Target, a plasmid replication-relaxation protein from Micrococcales (possibly a single domain of it): MMVQLTSRDEAMLEWLGVVRMADVDAIRWALAGLAGETSGSPVSRRKAQQWVARLAGVGLVDRARPNFQDGQVVWATHQAIGRGAPNLYRQTARHEVAVAAASARYLARGYEWFRDRRPGSTQEHQVDGVAIKGDRIELVEVELTPKTLHRYKAIHTNHATRMTTTGVTRVVYLCTPDAARVVAREADRFIFRTERPRLLTLPVLDVRGKWVGDDAPLWDDTAPSASEGGSSGMTVPTPLFEEAGR

Starting nanobody (VHH): DVQLVESGGGLVQAGGSLRLSCAASGFTFSARRMYWGRQAPGKGREWVSGISQNGGDTAYASSVKGRFTISRDNAKNTLYLQMNNLKPEDTALYYCVKPLGYAEVTSGGIEGYYYWGQGTQVTVSS

Co-folded model of the target and the binder:
């Protein structure tokens, strides 16, 4: 096998290994971000489709049109990354495609994107991705439908703990409008006022997981984040306690 | 097997300059953003600077901006940090840093997302 890859081709294949599968819109953003220029603009749809066709022609990516998606979903093949194809029929496939869309936009803004660590206990929550740029460490969640309410206590407790003890600068929820409302309401209950502004909820997704909203608040450098002095971790949040006695 | 070997540290008076180098091997260097990190005595590891794959985008921690310059030579698989106007608070072990690929992440702290070299000591006397 004598396939020659550019450095961007290798980075793209590795990224597909991280996010597992991506739609063509996400590929547009990832190609821009992994080119090393982080202007915040995606490549054209034509350039993304040409990239997919070229890599598919040499067996390094594959694609399908799953029922949950109007367009193609793309993944790196076993030949490219040593992993089997993602299961397009799982209930979570739509959510995974939405996570890849979020990841690609972060890449286009100069962030690295990682999978979160596996939970070590039932008190730990694994987020959908970790985005890092400089000293900014962001926990990223994609929420297409609200979780059952009893789950939010443990989840937001974990977010608050990570914001105070692990150097996490903020938590970002990329949501449908209904999920954004529920997430924010439950965060008001379980996260101290000192950390609460560092949990951002943005209603940027529709129920199908497509990106439809304005992400400008995500990239505003004047928005709240971990301060340059950083949280020292002096206070452990009290997730069951509401300030006004509510 | 990934190797990152830092060099160029030493003892320098405040206001002085040093140039750190990092020789990289075991991966496609030009495919990766690369970073410098540091660890001051008694402190945790912190990010210092980063550079994109082709060198076209650079970023710096606020404490070093305007004094430090990151660069890379992809033909030599080498990362550099030019440090000017050094201050005693810059005293630290300086690390060349590569992001992990799709390998499993084992911790939630910054060091768990990156491969760190052995480090080179920079000591700035007042």

Residues are numbered sequentially along each chain, rather than by an antibody scheme, and all mutations are in the nanobody. Every structure here is a prediction, and every binding outcome is inferred from those structures without measurement.

The site spans helices, loops and strands. In CDR1, the nanobody's Arg32 forms a salt bridge with the target's helical Glu14, while Thr28, Ser30 and Tyr35 hydrogen-bond to target Glu10, Ser7 and Glu112, respectively. CDR2 meets the target loop carrying Gly36 and Thr38. In CDR3, Tyr113 and Tyr114 cover a hydrophobic strand surface around target Phe114 and Ile132. This starting design is the current lead until a variant improves on it.

What does S107R/Y113F, in CDR3, do to binding?

Prediction: Computed binding goes down sharply. No reliable complex emerges, so any explanation rests on the lead's contacts. The nanobody's Tyr113 lies against target Phe114, Val130 and Ile132 and hydrogen-bonds to Asp116, a bond phenylalanine cannot make. Ser107 grazes target Arg117, where a second arginine could be repelled. Either mutation may contribute.

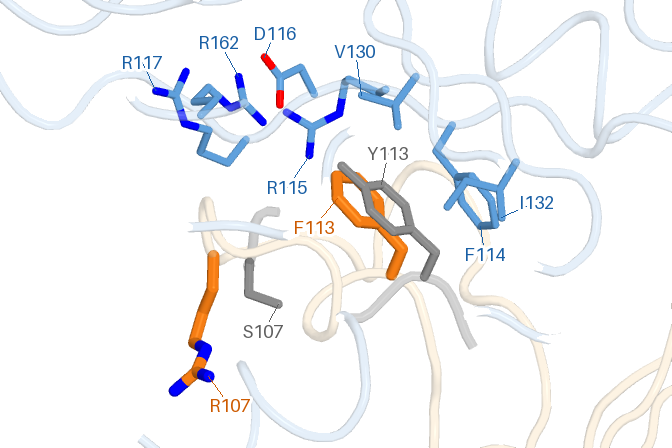
Y113F and S107R near target Phe114, Asp116 and Arg117, with old side chains in gray, new ones in orange and target residues in blue. Throughout, dashed lines are the polar contacts of just the one model drawn; the text follows the consensus of the predictions, so the two can differ.

How does R32E/N54Y/G101D/Y102L, spread over all three CDRs, compare with the lead?

Prediction: It is computed to be highly unfavorable, and its placement is uncertain. The nanobody's Arg32 pairs with target Glu14 and Gly101 sits near it, so making both acidic probably trades attraction for repulsion. Leucine also replaces a tyrosine that rests against target Gly17, Val18, Ile81 and Arg83, while Tyr54 adds bulk near target Ala35 and Gly36. These effects cannot be separated.

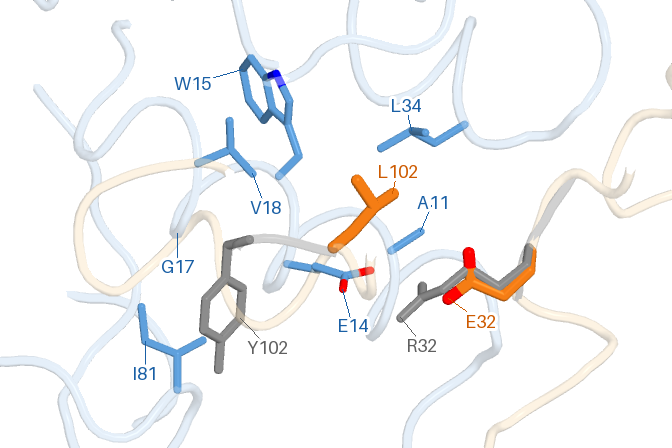
Y102L and R32E, overlaid on the lead's pose, beside target Glu14, Val18 and Ile81.

What follows from R33N/Q53Y/G101H/Y113F, which also touches every CDR?

Prediction: Computed binding is essentially unchanged. The nanobody settles differently, with Tyr53 reaching target Ser7, Arg8, Ala11 and Leu34, and His101 hydrogen-bonding to target Glu14. Asn33 bonds to target Glu112, whereas arginine bonded to the backbone of target Gly33. Phe113 keeps the hydrophobic contacts but lacks the bond to target Asp116, and Thr28 loses its bond to target Glu10. Gains and losses may cancel, and the lead stays.

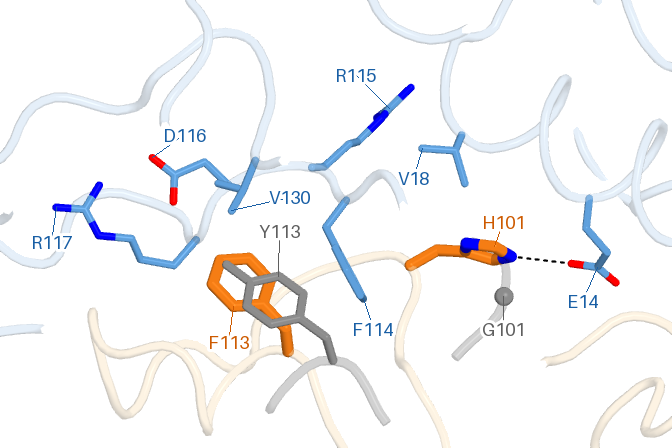
Y113F and G101H with target Glu14, Val18, Phe114 and Asp116.

What happens when S30G/Y102S shrinks one side chain in CDR1 and another in CDR3?

Prediction: There is no clear change in computed binding. Gly30 gives up serine's hydrogen bond to target Ser7. Ser102 abandons the tyrosine's broad footprint, from target Glu14 and Val18 to Ile81 and Arg83, and bonds to Glu14 through its own backbone. In the adjusted complex, Tyr113 also lets go of target Asp116. These lost contacts appear dispensable, but the variant is not adopted.

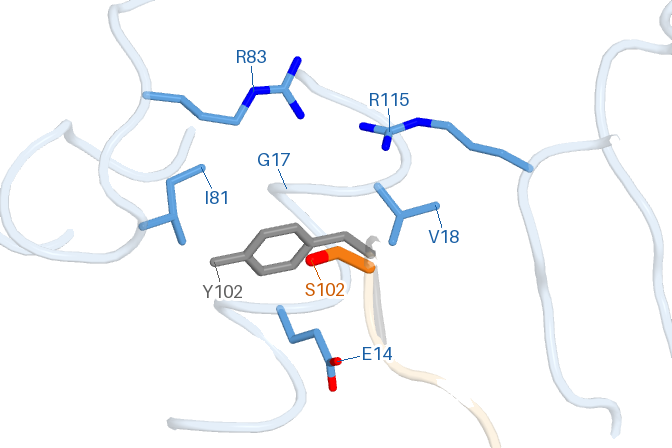
Y102S amid target Glu14, Val18, Ile81 and Arg83.

What is the effect of Y35I/Y113G, replacing tyrosines in CDR1 and CDR3?

Prediction: The pair is predicted to impair binding severely, leaving no dependable model of the complex. Isoleucine cannot reproduce the hydrogen bond from the nanobody's Tyr35 to target Glu112, and glycine has no side chain to cover target Phe114, Val130 and Ile132. Both losses are plausible causes.

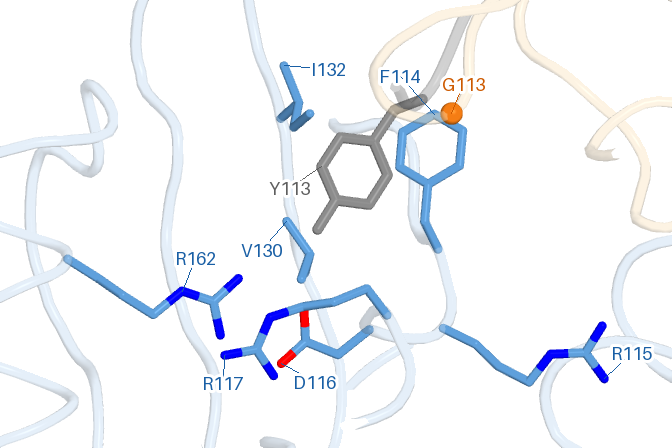
Y113G, superimposed on the lead's pose, facing target Phe114, Val130 and Ile132.

How does T28Y/L100N/V105I/T106R, in CDR1 and CDR3, fare?

Prediction: The result is a large predicted loss. The nanobody's Thr28 hydrogen-bonded to target Glu10, but the bulkier tyrosine only brushes Glu14 and Ala80. Ile105 gains contact with target Arg117 and a backbone bond to Arg118, while Asn100 and Arg106 make little contact. As the nanobody moves, Arg33 loses its bond to the backbone of target Gly33, and Tyr35 no longer nestles against target Glu112. Disturbed CDR1 contacts may outweigh the new ones.

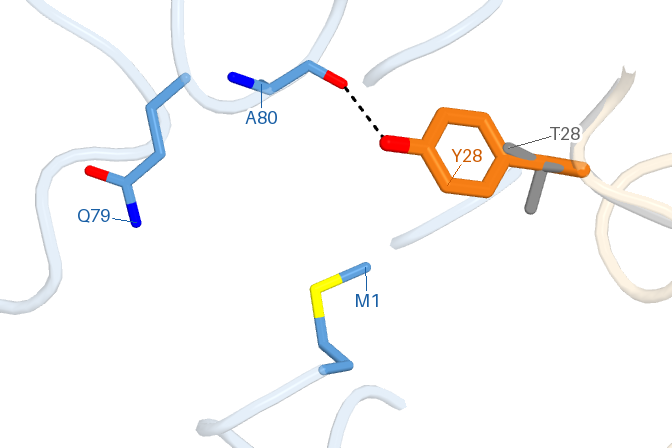
T28Y near target Met1, Gln79 and Ala80, with the lead overlaid on the variant's pose.

Does S52A/L100T/E104M/Y113M, in CDR2 and CDR3, alter binding?

Prediction: It is predicted to diminish binding greatly, and the complex cannot be modelled with confidence. In the lead, the nanobody's Ser52 touches target Gly36, while Leu100 and Glu104 are hardly engaged. Methionine at 113 is hydrophobic but flexible, and may cover target Phe114 less well than a flat ring, though this variant does not isolate it.

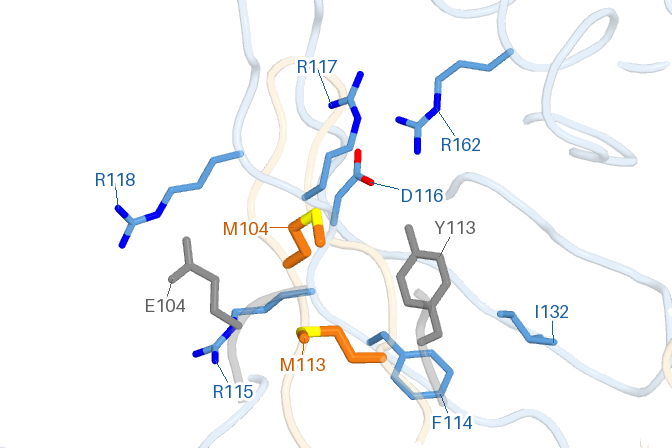
Y113M and E104M, placed on the lead's pose, near target Phe114, Arg117 and Ile132.

What comes of R32K/P99A/G101S/A103S, in CDR1 and CDR3?

Prediction: Computed binding holds about level, and the lead is retained. The nanobody's Lys32 preserves the salt bridge to target Glu14, and Ala99 touches target Glu112 and Phe114 as proline did. Neither new serine adds a firm contact. The nanobody repositions and Tyr113 again releases target Asp116, but the preserved charge pair and nonpolar contacts seem sufficient.

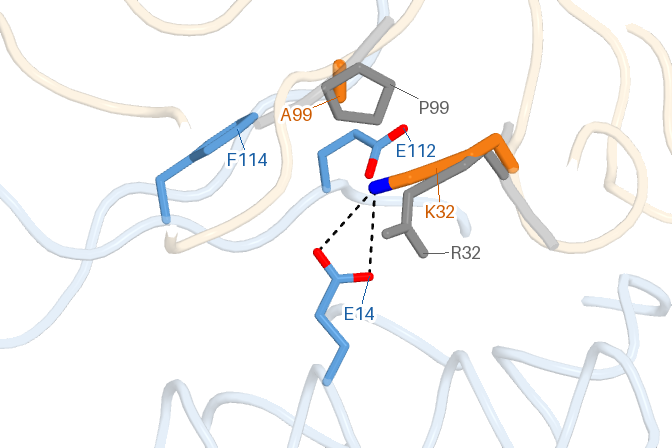
P99A and R32K with target Glu14, Glu112 and Phe114.

How does binding respond to P99S/Y113W in CDR3?

Prediction: Computed binding goes down steeply, with no trustworthy arrangement of the two chains. In the lead, the nanobody's Pro99 and Tyr113 both touch target Phe114. Serine brings a polar group to that surface, and tryptophan may be too large for the space beside target Val130 and Ile132. Both explanations are tentative.

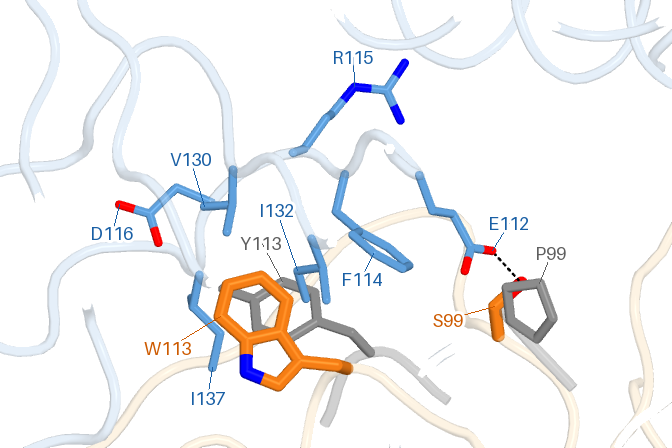
Y113W and P99S beside target Glu112, Phe114, Val130 and Ile132.

What about S107T/Y113F, two conservative mutations in CDR3?

Prediction: This variant is computed to be unfavorable. The nanobody's Thr107 skims target Arg117 as serine did, and Phe113 keeps the hydrophobic contacts without the bond to target Asp116. Repositioning adds contacts with target Leu240 and Phe241. The contacts do not readily explain the loss, since other variants shed the Asp116 bond without a net cost. S107R/Y113F differs only at 107 and fares worse, consistent with repulsion from target Arg117.

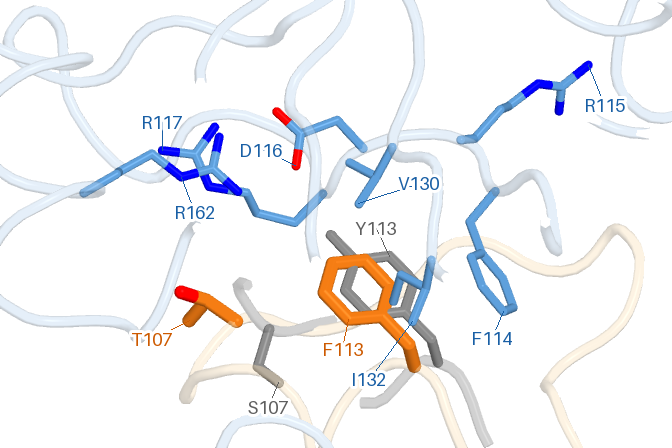
Y113F and S107T with target Phe114, Asp116 and Arg117.

What does combining S30G/R32K in CDR1 do?

Prediction: The pair is predicted to improve binding, and it becomes the current lead. The nanobody's Gly30 forgoes the hydrogen bond to target Ser7, while Lys32 maintains the salt bridge to target Glu14. The complex readjusts, bringing Gln53 against target Leu34, and framework Trp47 and Trp116 against target Leu240 and Phe241, respectively. Tyr113 loses its bond to target Asp116. Both mutations appeared separately in neutral variants, so the gain may reflect how they seat the nanobody together.

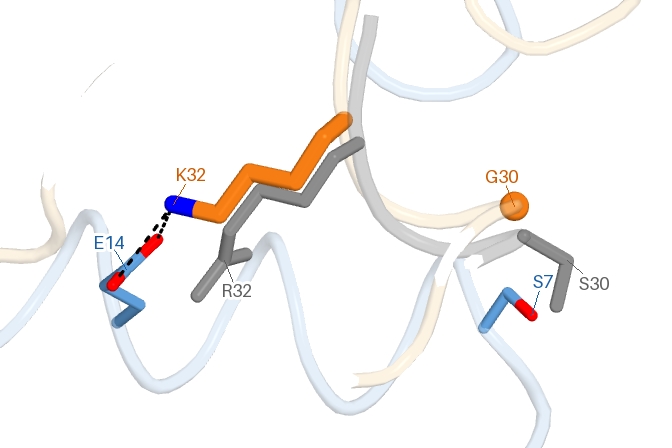
R32K and S30G beside target Ser7 and Glu14.

Starting from this lead, what does K32H/A103W, in CDR1 and CDR3, do?

Prediction: Computed binding goes down, so the lead stands. The nanobody's Trp103 reaches target Ile81 and Arg83, where alanine made no lasting contact, and Tyr113 regains its bond to target Asp116. However, histidine at 32 is shorter than lysine and mostly uncharged, and the salt bridge to target Glu14 disappears. Asp57 also loses close contact with target Thr38. The missing charge pair is a likely cause.

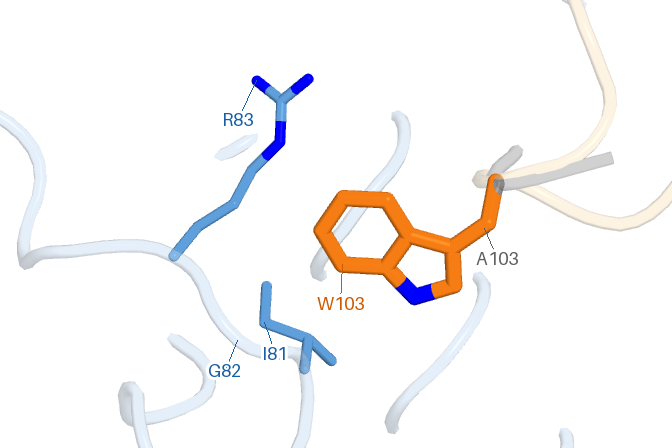
A103W next to target Ile81, Gly82 and Arg83.

How does P99A/Y102S/S107G/E111D, which shortens four CDR3 residues, fare?

Prediction: It is predicted to boost binding, and all four mutations carry forward into the new lead. The nanobody's Ala99 retains contact with target Glu112 and Phe114. Where Tyr102 leaned on target Gly17, Val18 and Arg83, serine now hydrogen-bonds to the backbone of target Arg115. Gly107 and Asp111 have no stable partners. With the nanobody reseated, Val105 meets target Phe114 and Ser52 bonds to the backbone of target Gly36, although Tyr113, Tyr114 and Trp116 each give up a contact. Smaller side chains may let the loop fit better, but no single mutation can be credited.

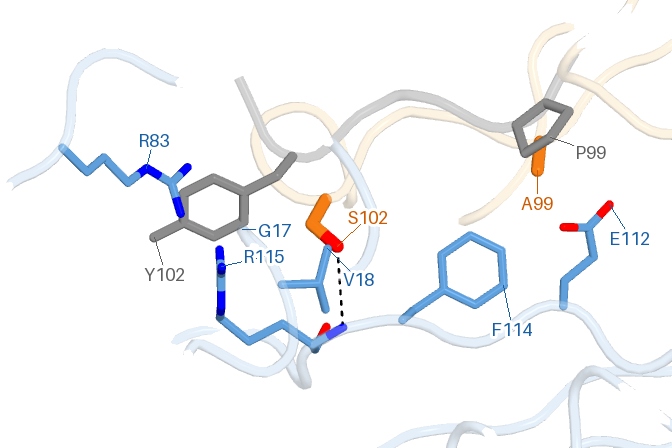
Y102S and P99A with target Val18, Arg83, Glu112, Phe114 and Arg115.

What happens when T28S/A31S/Q53W/G109S, spanning all three CDRs, is added?

Prediction: A large predicted loss follows, and the lead is kept. The nanobody's Ser28 still hydrogen-bonds to target Glu10 but loses threonine's snug fit against it and Ser7. Ser31 keeps alanine's contacts, and Ser109 remains peripheral. Trp53 extends beyond target Leu34 to Ser7 and Ala35, yet the nanobody moves and both Ser52 and Asn54 lose their hold on target Gly36. The large ring may pry CDR2 away, although tyrosine at 53 was tolerated in another combination.

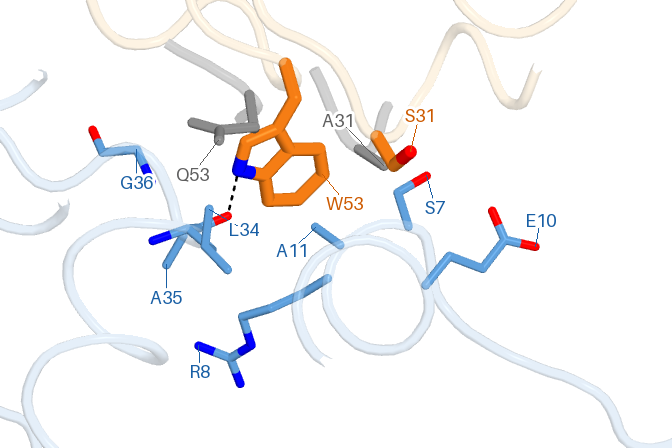
Q53W and A31S among target Ser7, Ala11, Leu34 and Gly36.

What is the outcome of Y35L/S52T/G108T/Y114S, also spread across the CDRs?

Prediction: It is predicted to impair binding heavily, and no credible complex is obtained. Leucine cannot make the hydrogen bond from the nanobody's Tyr35 to target Glu112, and serine at 114 removes a ring lying against target Glu112 and Ile132. Thr52 and Thr108 could crowd target Gly36 and Ile137, respectively. Their individual effects are unresolved.

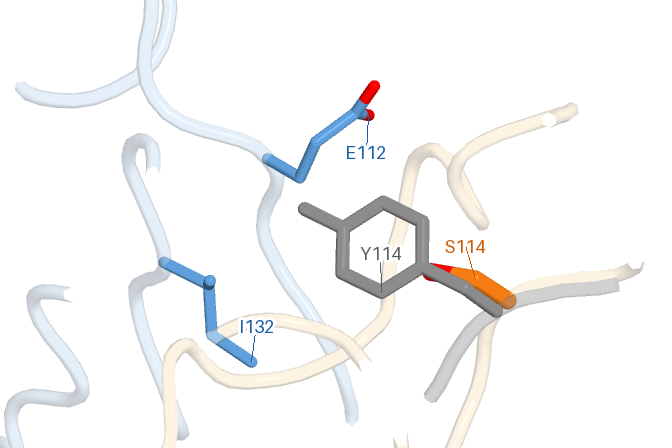
Y114S, overlaid on the lead's pose, beside target Glu112 and Ile132.

The best design overall carries S30G/R32K/P99A/Y102S/S107G/E111D. It has a confidently modelled interface and is predicted to bind far better than the starting nanobody.

Final sequence: DVQLVESGGGLVQAGGSLRLSCAASGFTFGAKRMYWGRQAPGKGREWVSGISQNGGDTAYASSVKGRFTISRDNAKNTLYLQMNNLKPEDTALYYCVKALGSAEVTGGGIDGYYYWGQGTQVTVSS

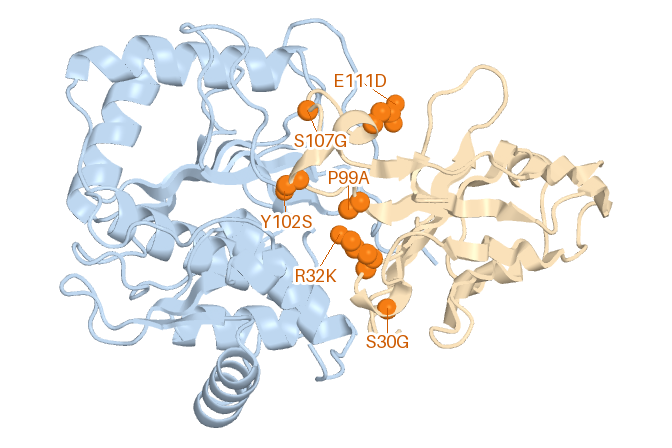
The whole final complex, with the target in pale blue, the nanobody in pale orange and side chains that differ from the start as orange spheres.

Against this target, the predictions favor a positive side chain at nanobody position 32, lysine in the best design, to pair with target Glu14. They favor Tyr35 bonding to target Glu112, and Tyr113 and Tyr114 covering the strand surface formed by target Phe114, Val130 and Ile132, supported by small nonpolar Ala99 and Val105. Thr28 holds target Glu10, while compact, polar Ser52, Asn54 and Asp57 bond to the target stretch from Ala35 to Thr38. Framework Trp47 adds contact with target Gly134, Asp135 and Leu240. Small residues suit nanobody positions 30, 102 and 107 in combination, and the bond to target Asp116 appears optional.

The predictions argue against acidic residues facing target Glu14, arginine at nanobody position 107, aliphatic replacements for Tyr35, and replacing the ring at 113 with glycine, methionine or tryptophan. Even phenylalanine there never accompanies a gain. Because mutations were tried in groups, these preferences are inferences, but extra bulk and new contacts alone do not ensure better computed binding.